# A nanobody interface on a Brachyspira sugar-phosphate nucleotidyltransferase

The surface covered by this nanobody is a patch of helices and loops, where tyrosines lie among glutamates, lysines and polar amide side chains. It belongs to a sugar-phosphate nucleotidyltransferase from Brachyspira, and the sequence used may be one domain of that protein. All structures and outcomes here come from computation, and none has been measured.

Target sequence: MENNKNKSIRKLKTSSSIVKNYEYFTPSEAVYPIAELLKKYNINNILEPCDTNNNSNITKVLKEYNFNVYTSYIKENNYILNMPIQTNVFVVTNPPYSIKDDFIEKSIYLIEKNIINGFAFLLPTMALHGVKRHKFFNKLNNLGFSIKTLIFDKRVEFTSFENIKSLNKPWFDVAWFVFIKEKEVSNEVSFVKLQKKEKDNFEHLLV

Starting nanobody (VHH): QVQLVESGGGLVQPGRSLRLSCAASGYTGTIRYMAWYRQAPGKQRELVASIGIEGVTNYADSVKGRFTISRDNGKNTVYLQMNSLKPEDTAVYYCNVGGKEYWGQGTQVTVSS

Predicted structure:
């Protein structure tokens, strides 16, 4: 048993929003940068595979940007890992962080099978580190996909069911990790503004 | 309810300019994505230009370099500056906000000698 690595992973899982994924919701203002980037690439068809009942702010904002958005219901075991099939979609989601590598690996498989044409995940910025992640990044570059990282100027504040009363903030920063086909592969870091916080759907959870 | 008021259309000679505007009222919150579409007789409606809340713009290839989209967030208003107009720009121009849900009634632009 790799106790030191497992303790570090277990500590992150127990001290972060990943352990109780249904209590952390992406705020609408975090979605604007990916929506605007994908419009520049003329991407029109989106899959949000972690959307419960079309209530995701990712789905809502992308629909407001006139994307065609397909969703799947995560609590019905309808993860990207098990999905049948909307083909020729670009995947956009905030996946469960405890299994983020499974999401990346499955997305690469789907790219290799020409089922999806790219993906963007909202992940902790520290996910740029790690031997396994760098192997994924190199494989994606070899497949002709550029890696774009969108770094916010402020910490993104999530709403959590457990943290609604305390208004506690996550201890980590997030970024969009965007994997997009280009004529010439170019890995880039972009700095984006986090727009003013707006009232979101899940404010009904505040008593 | 949500109303979109378009203005600025008309009849102009080729090579001239028009500025369209569309003001949205009754919309709750900030309008995130605003767009202009056009439809010529016997043709499908096509995107002309769009602008997101962060100011990122997109243009149809046929209008790049001639048309400029802009927005005033304080007024929930989108503008289309149309320069170097050509007869093929003749169409009804529609304002769109809130995704596919809200459309203006359209303003006619006619470019003819």
């Amino acid at each position: 048993m790799e106790n030191n690595k497992n303790k570090s992973i277990r500590k992150l899982k127990t001290s972060s929003s990943i352990v109780k994924n249904y209590e952390y919701f992406t705020p609408s203002e975090a979605v604007y940068p990916i929506a605007e980037l994908l419009k520049k690439y003329n991407i029109n068809n989106i899959l949000e595979p972690c959307d419960t009942n079309n209530n995701s702010n990712i789905t809502k904002v992308l629909k407001e940007y006139n994307f065609n958005v397909y969703t799947s219901y995560i609590k019905e075991n309808n993860y990207i890992l098990n999905m049948p099939i909307q083909t020729n979609v670009f995947v956009v989601t905030n996946p469960p962080y405890s299994i983020k590598d499974d999401f990346i690996e499955k997305s690469i498989y789907l790219i290799e099978k020409n089922i999806i044409n790219g993906f963007a995940f909202l992940l902790p910025t520290m996910a740029l580190h790690g031997v396994k992640r760098h192997k994924f990044f190199n494989k994606l570059n070899n497949l002709g996909f550029s890696i774009k990282t969108l770094i916010f100027d402020k910490r993104v504040e999530f709403t959590s069911f457990e943290n609604i009363k305390s208004l506690n903030k996550p201890w980590f920063d997030v970024a969009w990790f965007v994997f997009i086909k280009e004529k010439e592969v170019s890995n880039e870091v972009s700095f984006v503004k986090l727009q003013k916080k707006e009232k979101d759907n899940f404010e009904h959870l505040l008593v | 309810q949500v109303q979109l008021v378009e203005s600025g259309g008309g009849l102009v000679q080729p090579g001239r300019s028009l500025r369209l505007s569309c003001a949205a009222s009754g919309y709750t919150g900030t309008i995130r994505y605003m767009a202009w579409y056009r439809q010529a007789p016997g043709k499908q409606r096509e995107l002309v230009a769009s602008i997101g809340i962060e100011g990122v713009t997109n243009y149809a290839d046929s209008v790049k370099g001639r048309f400029t989209i802009s927005r005033d967030n304080g007024k929930n208003t989108v503008y289309l500056q149309m320069n170097s107009l050509k007869p093929e720009d003749t169409a009804v121009y529609y304002c769109n906000v809130g995704g596919k849900e809200y459309w203006g009634q359209g303003t006619q632009v006619t470019v003819s000698s």

Residues are numbered sequentially along each chain, with no antibody numbering scheme. Each candidate makes one change to the nanobody and is compared with the baseline, the best design up to that point.

## CDR1 and CDR3 around the target's E64 and Y65

The first candidate carries Y33V in CDR1, where the tyrosine rests against the target's K39, Y65 and N66. The change is predicted to diminish binding sharply, and the model finds no reliable placement for the nanobody. Valine is probably too short to span three residues as the broad ring does.

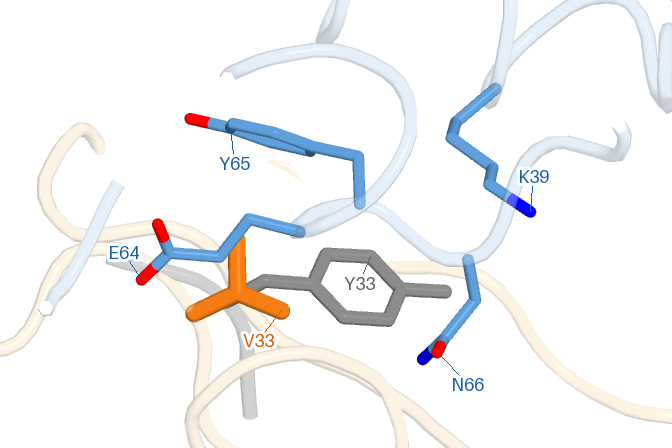
Y33V beside the target's K39, E64, Y65 and N66, with the old side chain in gray, the new one in orange and target residues in blue. The close-ups each come from a single predicted structure, whose polar contacts are dashed; the text counts only contacts that most of the models share.

G99A adds a methyl group to a CDR3 glycine whose backbone hydrogen-bonds to the backbone of the target's E64. This candidate is expected to be a much weaker binder, and its position on the target becomes uncertain. Such a close approach of two main chains may leave no room for a side chain, or may need a conformation that only glycine adopts easily.

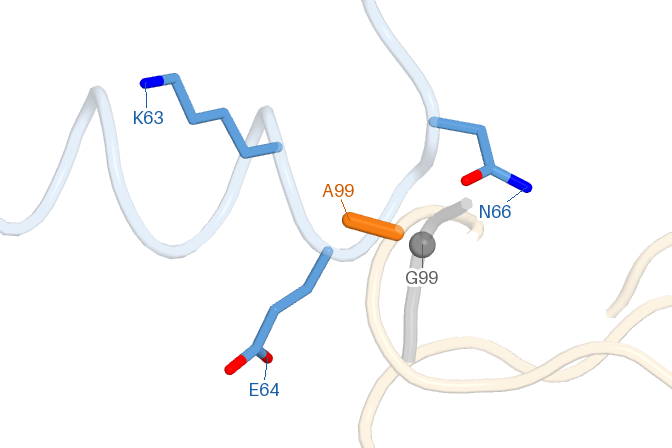
G99A with the target's K63, E64 and N66.

R32K exchanges one positive residue for another in CDR1. The arginine lies against the target's Y32, V61 and E64, hydrogen-bonds to Y32, forms salt bridges with E64 and E198, and has a backbone hydrogen bond to Y65. It also sits near the target's positively charged K60.

Predicted affinity is higher with lysine, and R32K enters the baseline. The lysine keeps the packing on Y32, the bond to Y65 and the E198 salt bridge, while the neighboring binder residue I53 gains contact with the target's Q195. It makes fewer contacts than arginine but no longer crowds K60, so relief of charge repulsion may account for the gain.

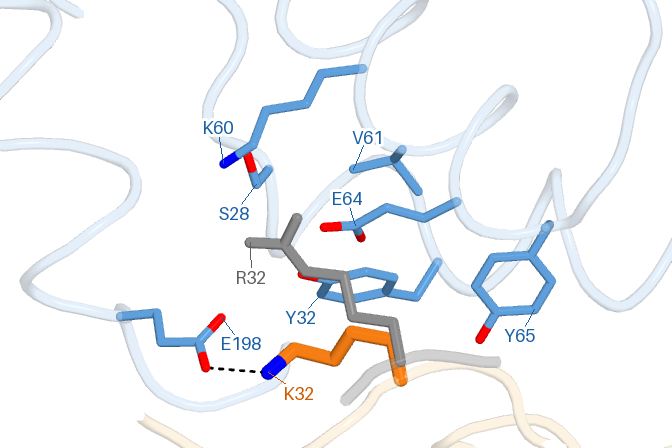
R32K among the target's S28, Y32, K60, V61, E64, Y65 and E198.

Also in CDR1, Y27H replaces a tyrosine that only grazes the target's E64. Predicted affinity is essentially unchanged, and the baseline keeps its tyrosine. Histidine makes no lasting contact with the target, which suggests that this side chain contributes little in the current design.

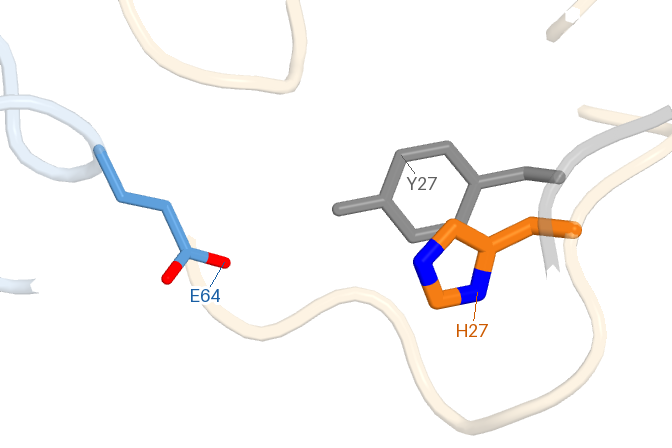
Y27H near the target's E64.

## CDR2 and the loops alongside it

In CDR2, E54 packs against the target's E36 and Q195, with a hydrogen bond to Q195 and another from its backbone to E36. E54P is predicted to destabilize the complex severely. Proline just brushes Q195, and the damage spreads: the binder's V56 loses its backbone bond to E36 and its contact with K40, and the binder's Y33 leaves N66. Proline has no backbone NH to donate and restricts the loop's shape, and either could upset the hold on E36.

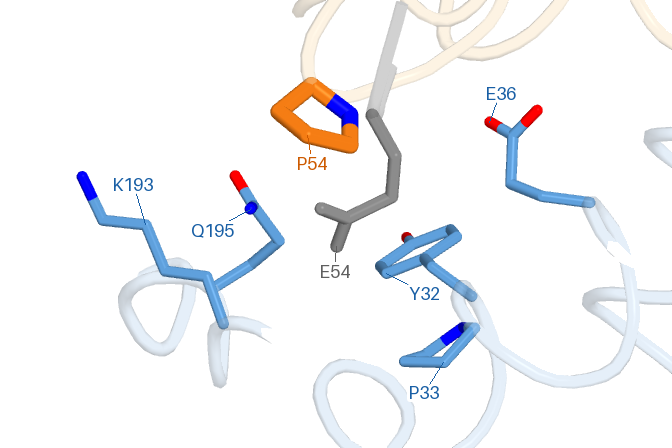
E54P with the target's Y32, P33, E36, K193 and Q195.

G98N puts a side chain on a CDR3 glycine that has only a glancing contact with the target's E64. The change is expected to hurt. Asparagine reaches the target's L205, but the binder's N96 and K100 both lose hydrogen bonds to N66. The added bulk or reduced flexibility probably shifts the loop.

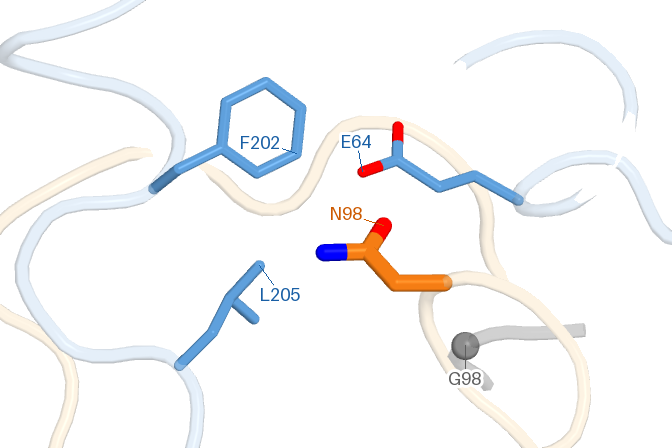
G98N with the target's E64, F202 and L205.

Back in CDR2, I53 sits against the target's Y32 and Q195, and its backbone hydrogen-bonds to E36 and Y65. The candidate with I53L is expected to be a weaker binder. Leucine keeps E36 and Q195 but loses Y32 and Y65, and the bond from the binder's N96 to N66 also disappears. The two side chains are isomers, so the difference likely lies in shape, with leucine branching farther from the backbone.

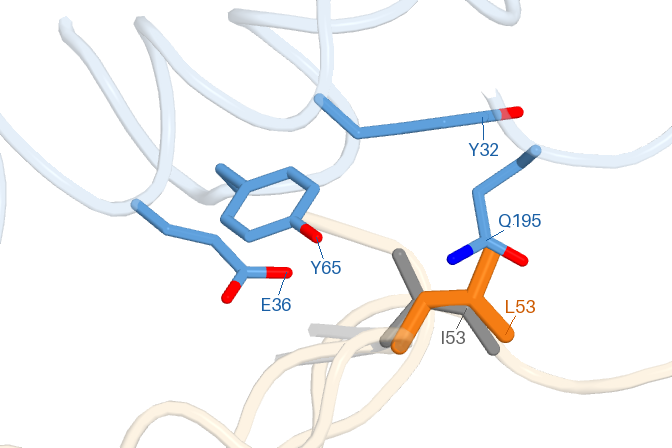
I53L beside the target's Y32, E36, Y65 and Q195.

I53P replaces the same isoleucine, with its two packing partners and its backbone bonds to the target's E36 and Y65. Predicted affinity is far lower, and no dependable bound arrangement emerges. Proline plausibly disrupts the main-chain hydrogen bonding while also removing the isoleucine's fit.

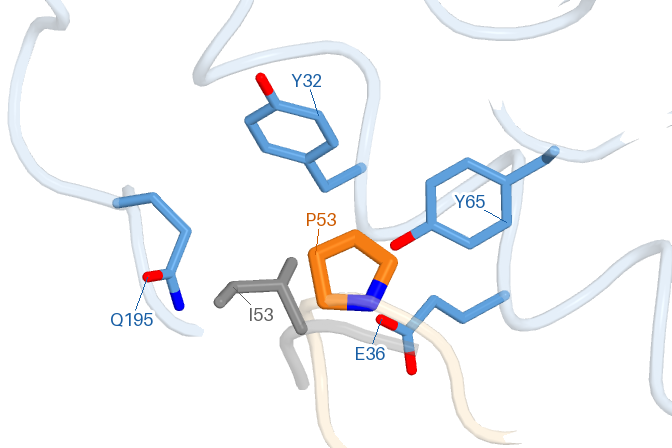
I53P laid onto the earlier design's pose, with the target's Y32, E36, Y65 and Q195.

## CDR1 beside the target's K39

Y33E puts an acid in place of the binder ring that covers the target's K39, Y65 and N66. It is expected to hurt badly, and the model cannot place this candidate with confidence. Glutamate could in principle pair with K39, but that possibility does not seem to make up for the lost ring.

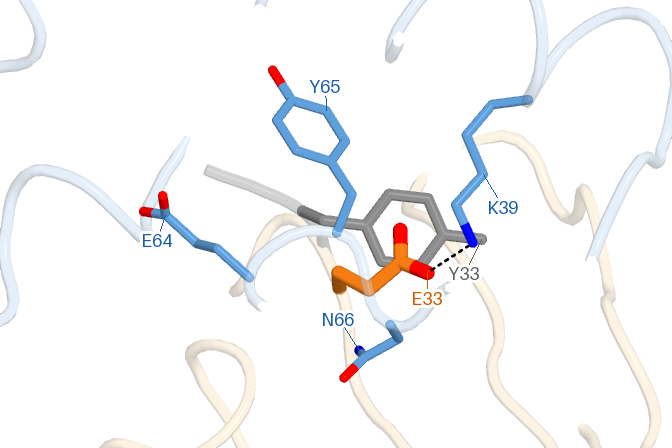
Y33E with the target's K39, E64, Y65 and N66.

Y33R tries the opposite charge against the same three target residues. This change is predicted to destabilize the complex greatly, again leaving the binding mode unresolved. With hydrophobic, acidic and basic replacements all faring poorly, the simplest inference is that the site needs tyrosine's flat aromatic surface.

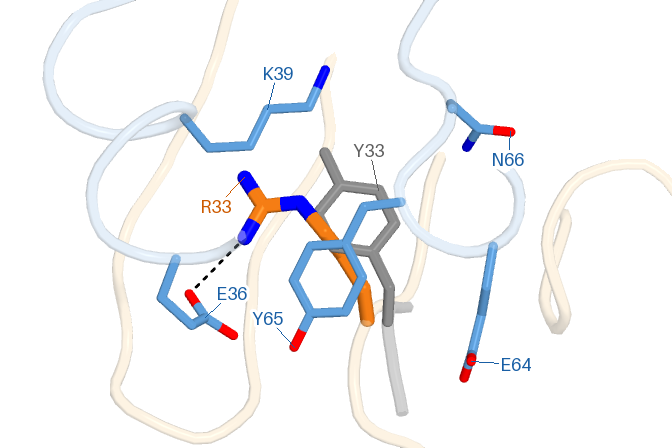
Y33R with the target's E36, K39, E64, Y65 and N66.

## The far end of CDR3

E101Y replaces a CDR3 glutamate that has no persistent contact with the target. The change is predicted to boost binding and joins R32K in the baseline. The new ring settles against H204, near the target's C-terminus. CDR1 gains contacts too: Y27 packs on the target's N201, the T28 backbone hydrogen-bonds to N201, and T30 hydrogen-bonds to E198.

The likely benefit is that an idle side chain now helps engage the target's C-terminal segment. The bond between the binder's N96 and the target's N66 is lost, so that bond appears dispensable and may not explain the results for G98N and I53L.

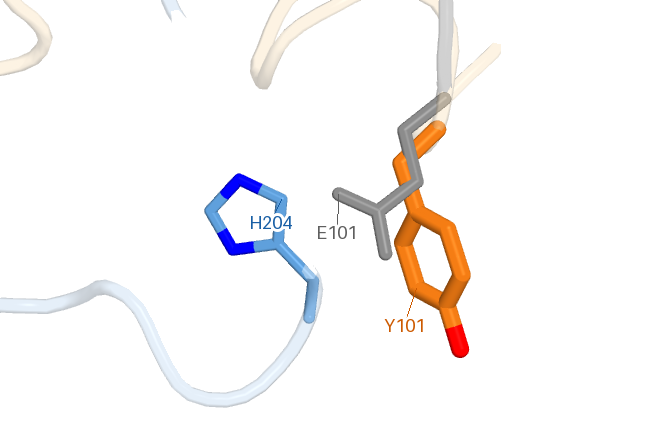
E101Y beside the target's H204.

Next door, Y102F removes the hydroxyl from a binder tyrosine that also leans on the target's H204. Predicted affinity is lower. Phenylalanine packs on L205 instead, and the binder's Y101 moves from H204 to L206. In CDR1, Y27 and T30 lose hydrogen bonds to the target's E64 and E198. The hydroxyl may help keep the pair of rings positioned at H204.

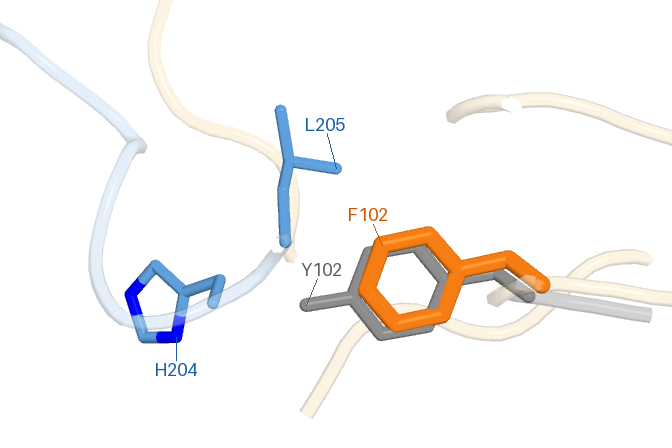
Y102F with the target's H204 and L205.

## CDR1 and CDR2 around the target's Y32 and Q195

In the current baseline, the binder's K32 packs against the target's Y32 and E64, bonds to Y65 through its backbone and forms a salt bridge with E198. K32M keeps a similar length without the charge. It is predicted to diminish binding drastically, with no well-defined complex. Because methionine could offer much the same packing, the result points to the positive charge as the important feature.

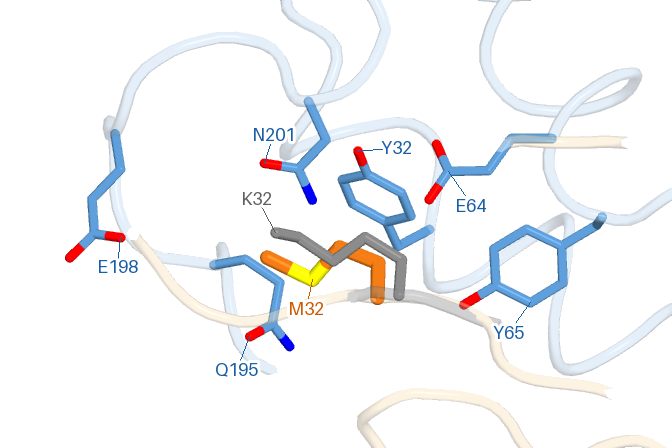
K32M among the target's Y32, E64, Y65, Q195, E198 and N201.

E54Y changes the CDR2 glutamate, which at this stage touches only the target's E36, through packing and a backbone hydrogen bond. This candidate is expected to be a stronger binder and becomes the baseline. Tyrosine keeps the backbone bond, spreads across the target's Y32, P33, E36, K193 and Q195, and hydrogen-bonds to the K193 backbone. It probably helps both by filling this space and by removing a negative charge next to E36.

Elsewhere, the binder's Y27 and Y102 gain packing on the target's F202. In exchange, I53 loses contact with the target's Y32, and the Y27 bond to E64 and a T30 bond to E198 drop out.

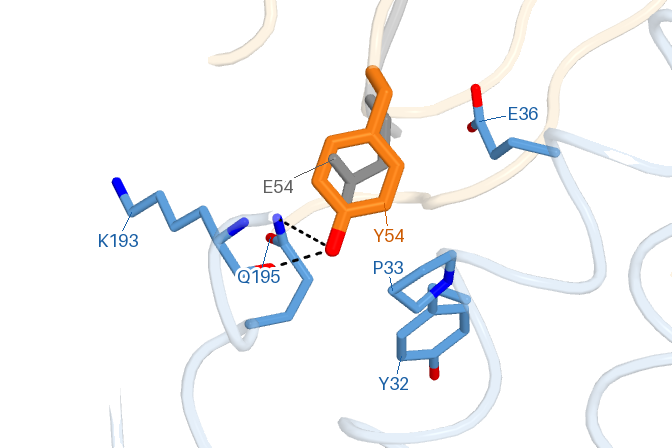
E54Y with the target's Y32, P33, E36, K193 and Q195.

K32G removes the binder's lysine side chain, which now lies against the target's Y32, Y65 and Q195 and still pairs with E198. Predicted affinity is much lower. Glycine retains only the backbone bond to Y65. Although the binder's I53 regains the target's Y32, Y27 loses N201 and F202, and T28 loses its bond to N201. Together with K32M, this suggests that the charged side chain anchors CDR1 against the target's C-terminal loop.

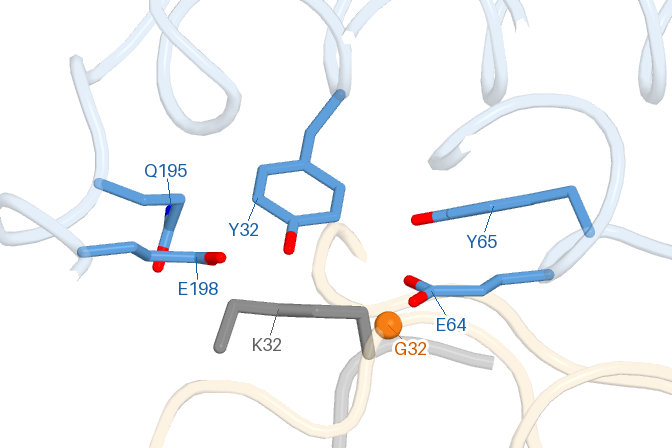
K32G with the target's Y32, E64, Y65, Q195 and E198.

Y54D puts a short acid in place of the CDR2 ring that spans the target's Y32, P33, E36, K193 and Q195. The change is predicted to destabilize the complex markedly, and the model settles on no convincing placement. Aspartate cannot fill the space or readily reach the K193 backbone. It probably also holds its charge near E36, with less freedom to turn away than the original glutamate has.

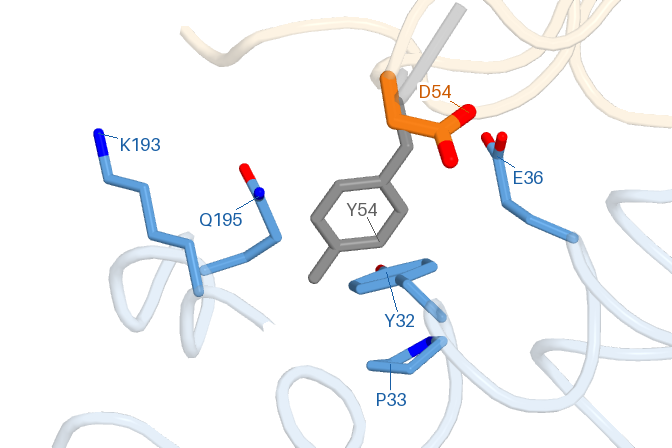
Y54D laid onto the earlier design's pose, with the target's Y32, P33, E36, K193 and Q195.

## Side-chain packing in CDR3 and CDR2

The binder's Y102 now packs on the target's F202 and L205 and hydrogen-bonds to H204. Y102K is expected to hurt. Lysine makes only a faint contact with L205, the binder's Y27 loses F202, and the framework-side N58 loses its bond to the K39 backbone. The binder's I53 recovers its contacts with the target's Y32 and Y65, but that does not compensate. Read alongside Y102F, the result suggests that both ring and hydroxyl matter.

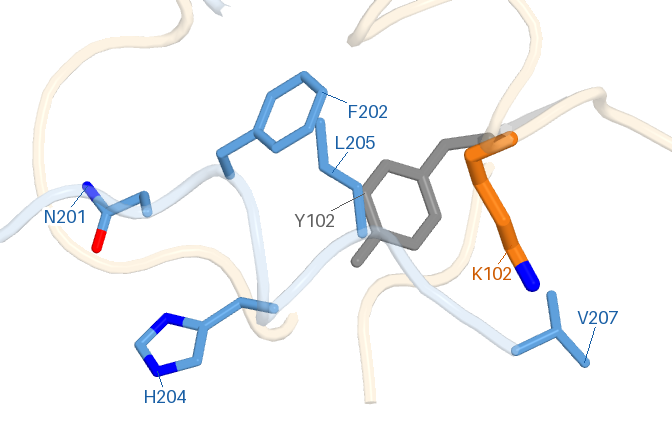
Y102K with the target's N201, F202, H204, L205 and V207.

I53T puts a smaller, polar residue in place of the CDR2 isoleucine, which in this baseline packs on the target's Q195 and has a backbone bond to E36. The change is predicted to diminish binding. Threonine nevertheless keeps both contacts and adds packing on the target's Y32, a backbone bond to Y65 and a hydrogen bond to Q195. The contacts therefore do not explain the outcome, though the site may prefer isoleucine's combination of shape and hydrophobic bulk.

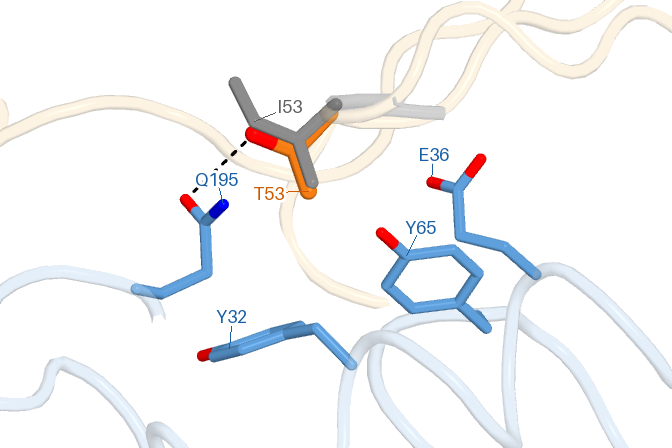
I53T beside the target's Y32, E36, Y65 and Q195.

## The resulting design

The best design overall carries R32K, E101Y and E54Y. Its predicted affinity is far higher than that of the starting nanobody, and its interface is modelled with confidence.

Final sequence: QVQLVESGGGLVQPGRSLRLSCAASGYTGTIKYMAWYRQAPGKQRELVASIGIYGVTNYADSVKGRFTISRDNGKNTVYLQMNSLKPEDTAVYYCNVGGKYYWGQGTQVTVSS

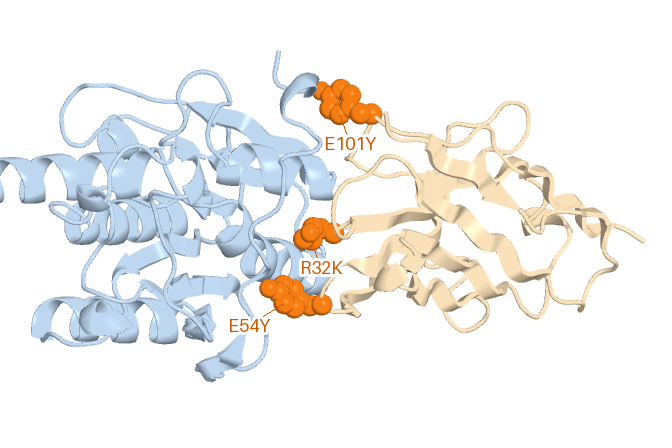
The whole final complex, with the target in pale blue, the binder in pale orange and the side chains that differ from the start as orange spheres.

## What this target wants from a binder

At the center of the site, the predictions favor a positive residue at binder position 32, paired with the target's E198 and packed against its Y32. Lysine does better than arginine, possibly because it stays clear of K60.

Around that charge, they favor tyrosines. The binder's Y33 covers the target's K39 and Y65, and Y54 fills the space between the helix bearing P33 and E36 and the loop bearing K193 and Q195. Y101 and Y102 engage the C-terminal segment, with Y101 finally resting on L205 and Y102 touching F202, H204 and L205. Position 27 tolerates histidine early on, but is not retested after its tyrosine comes to lie on N201 and F202.

The models also favor keeping the backbone contacts intact. Binder residues 53, 54 and 56 hydrogen-bond to the target's E36 through their main chain, with isoleucine the preferred side chain at 53. Glycine suits both 98 and 99, where CDR3 passes close to the target's E64.

The changes to avoid, by these predictions, are proline at 53 or 54, an acid at 54, loss of the charge at 32, loss of the ring at 33, loss of the ring or hydroxyl at 102, and added side chains at 98 or 99. Extra contacts alone are a poor guide, since R32K is favored with fewer and I53T is disfavored with more.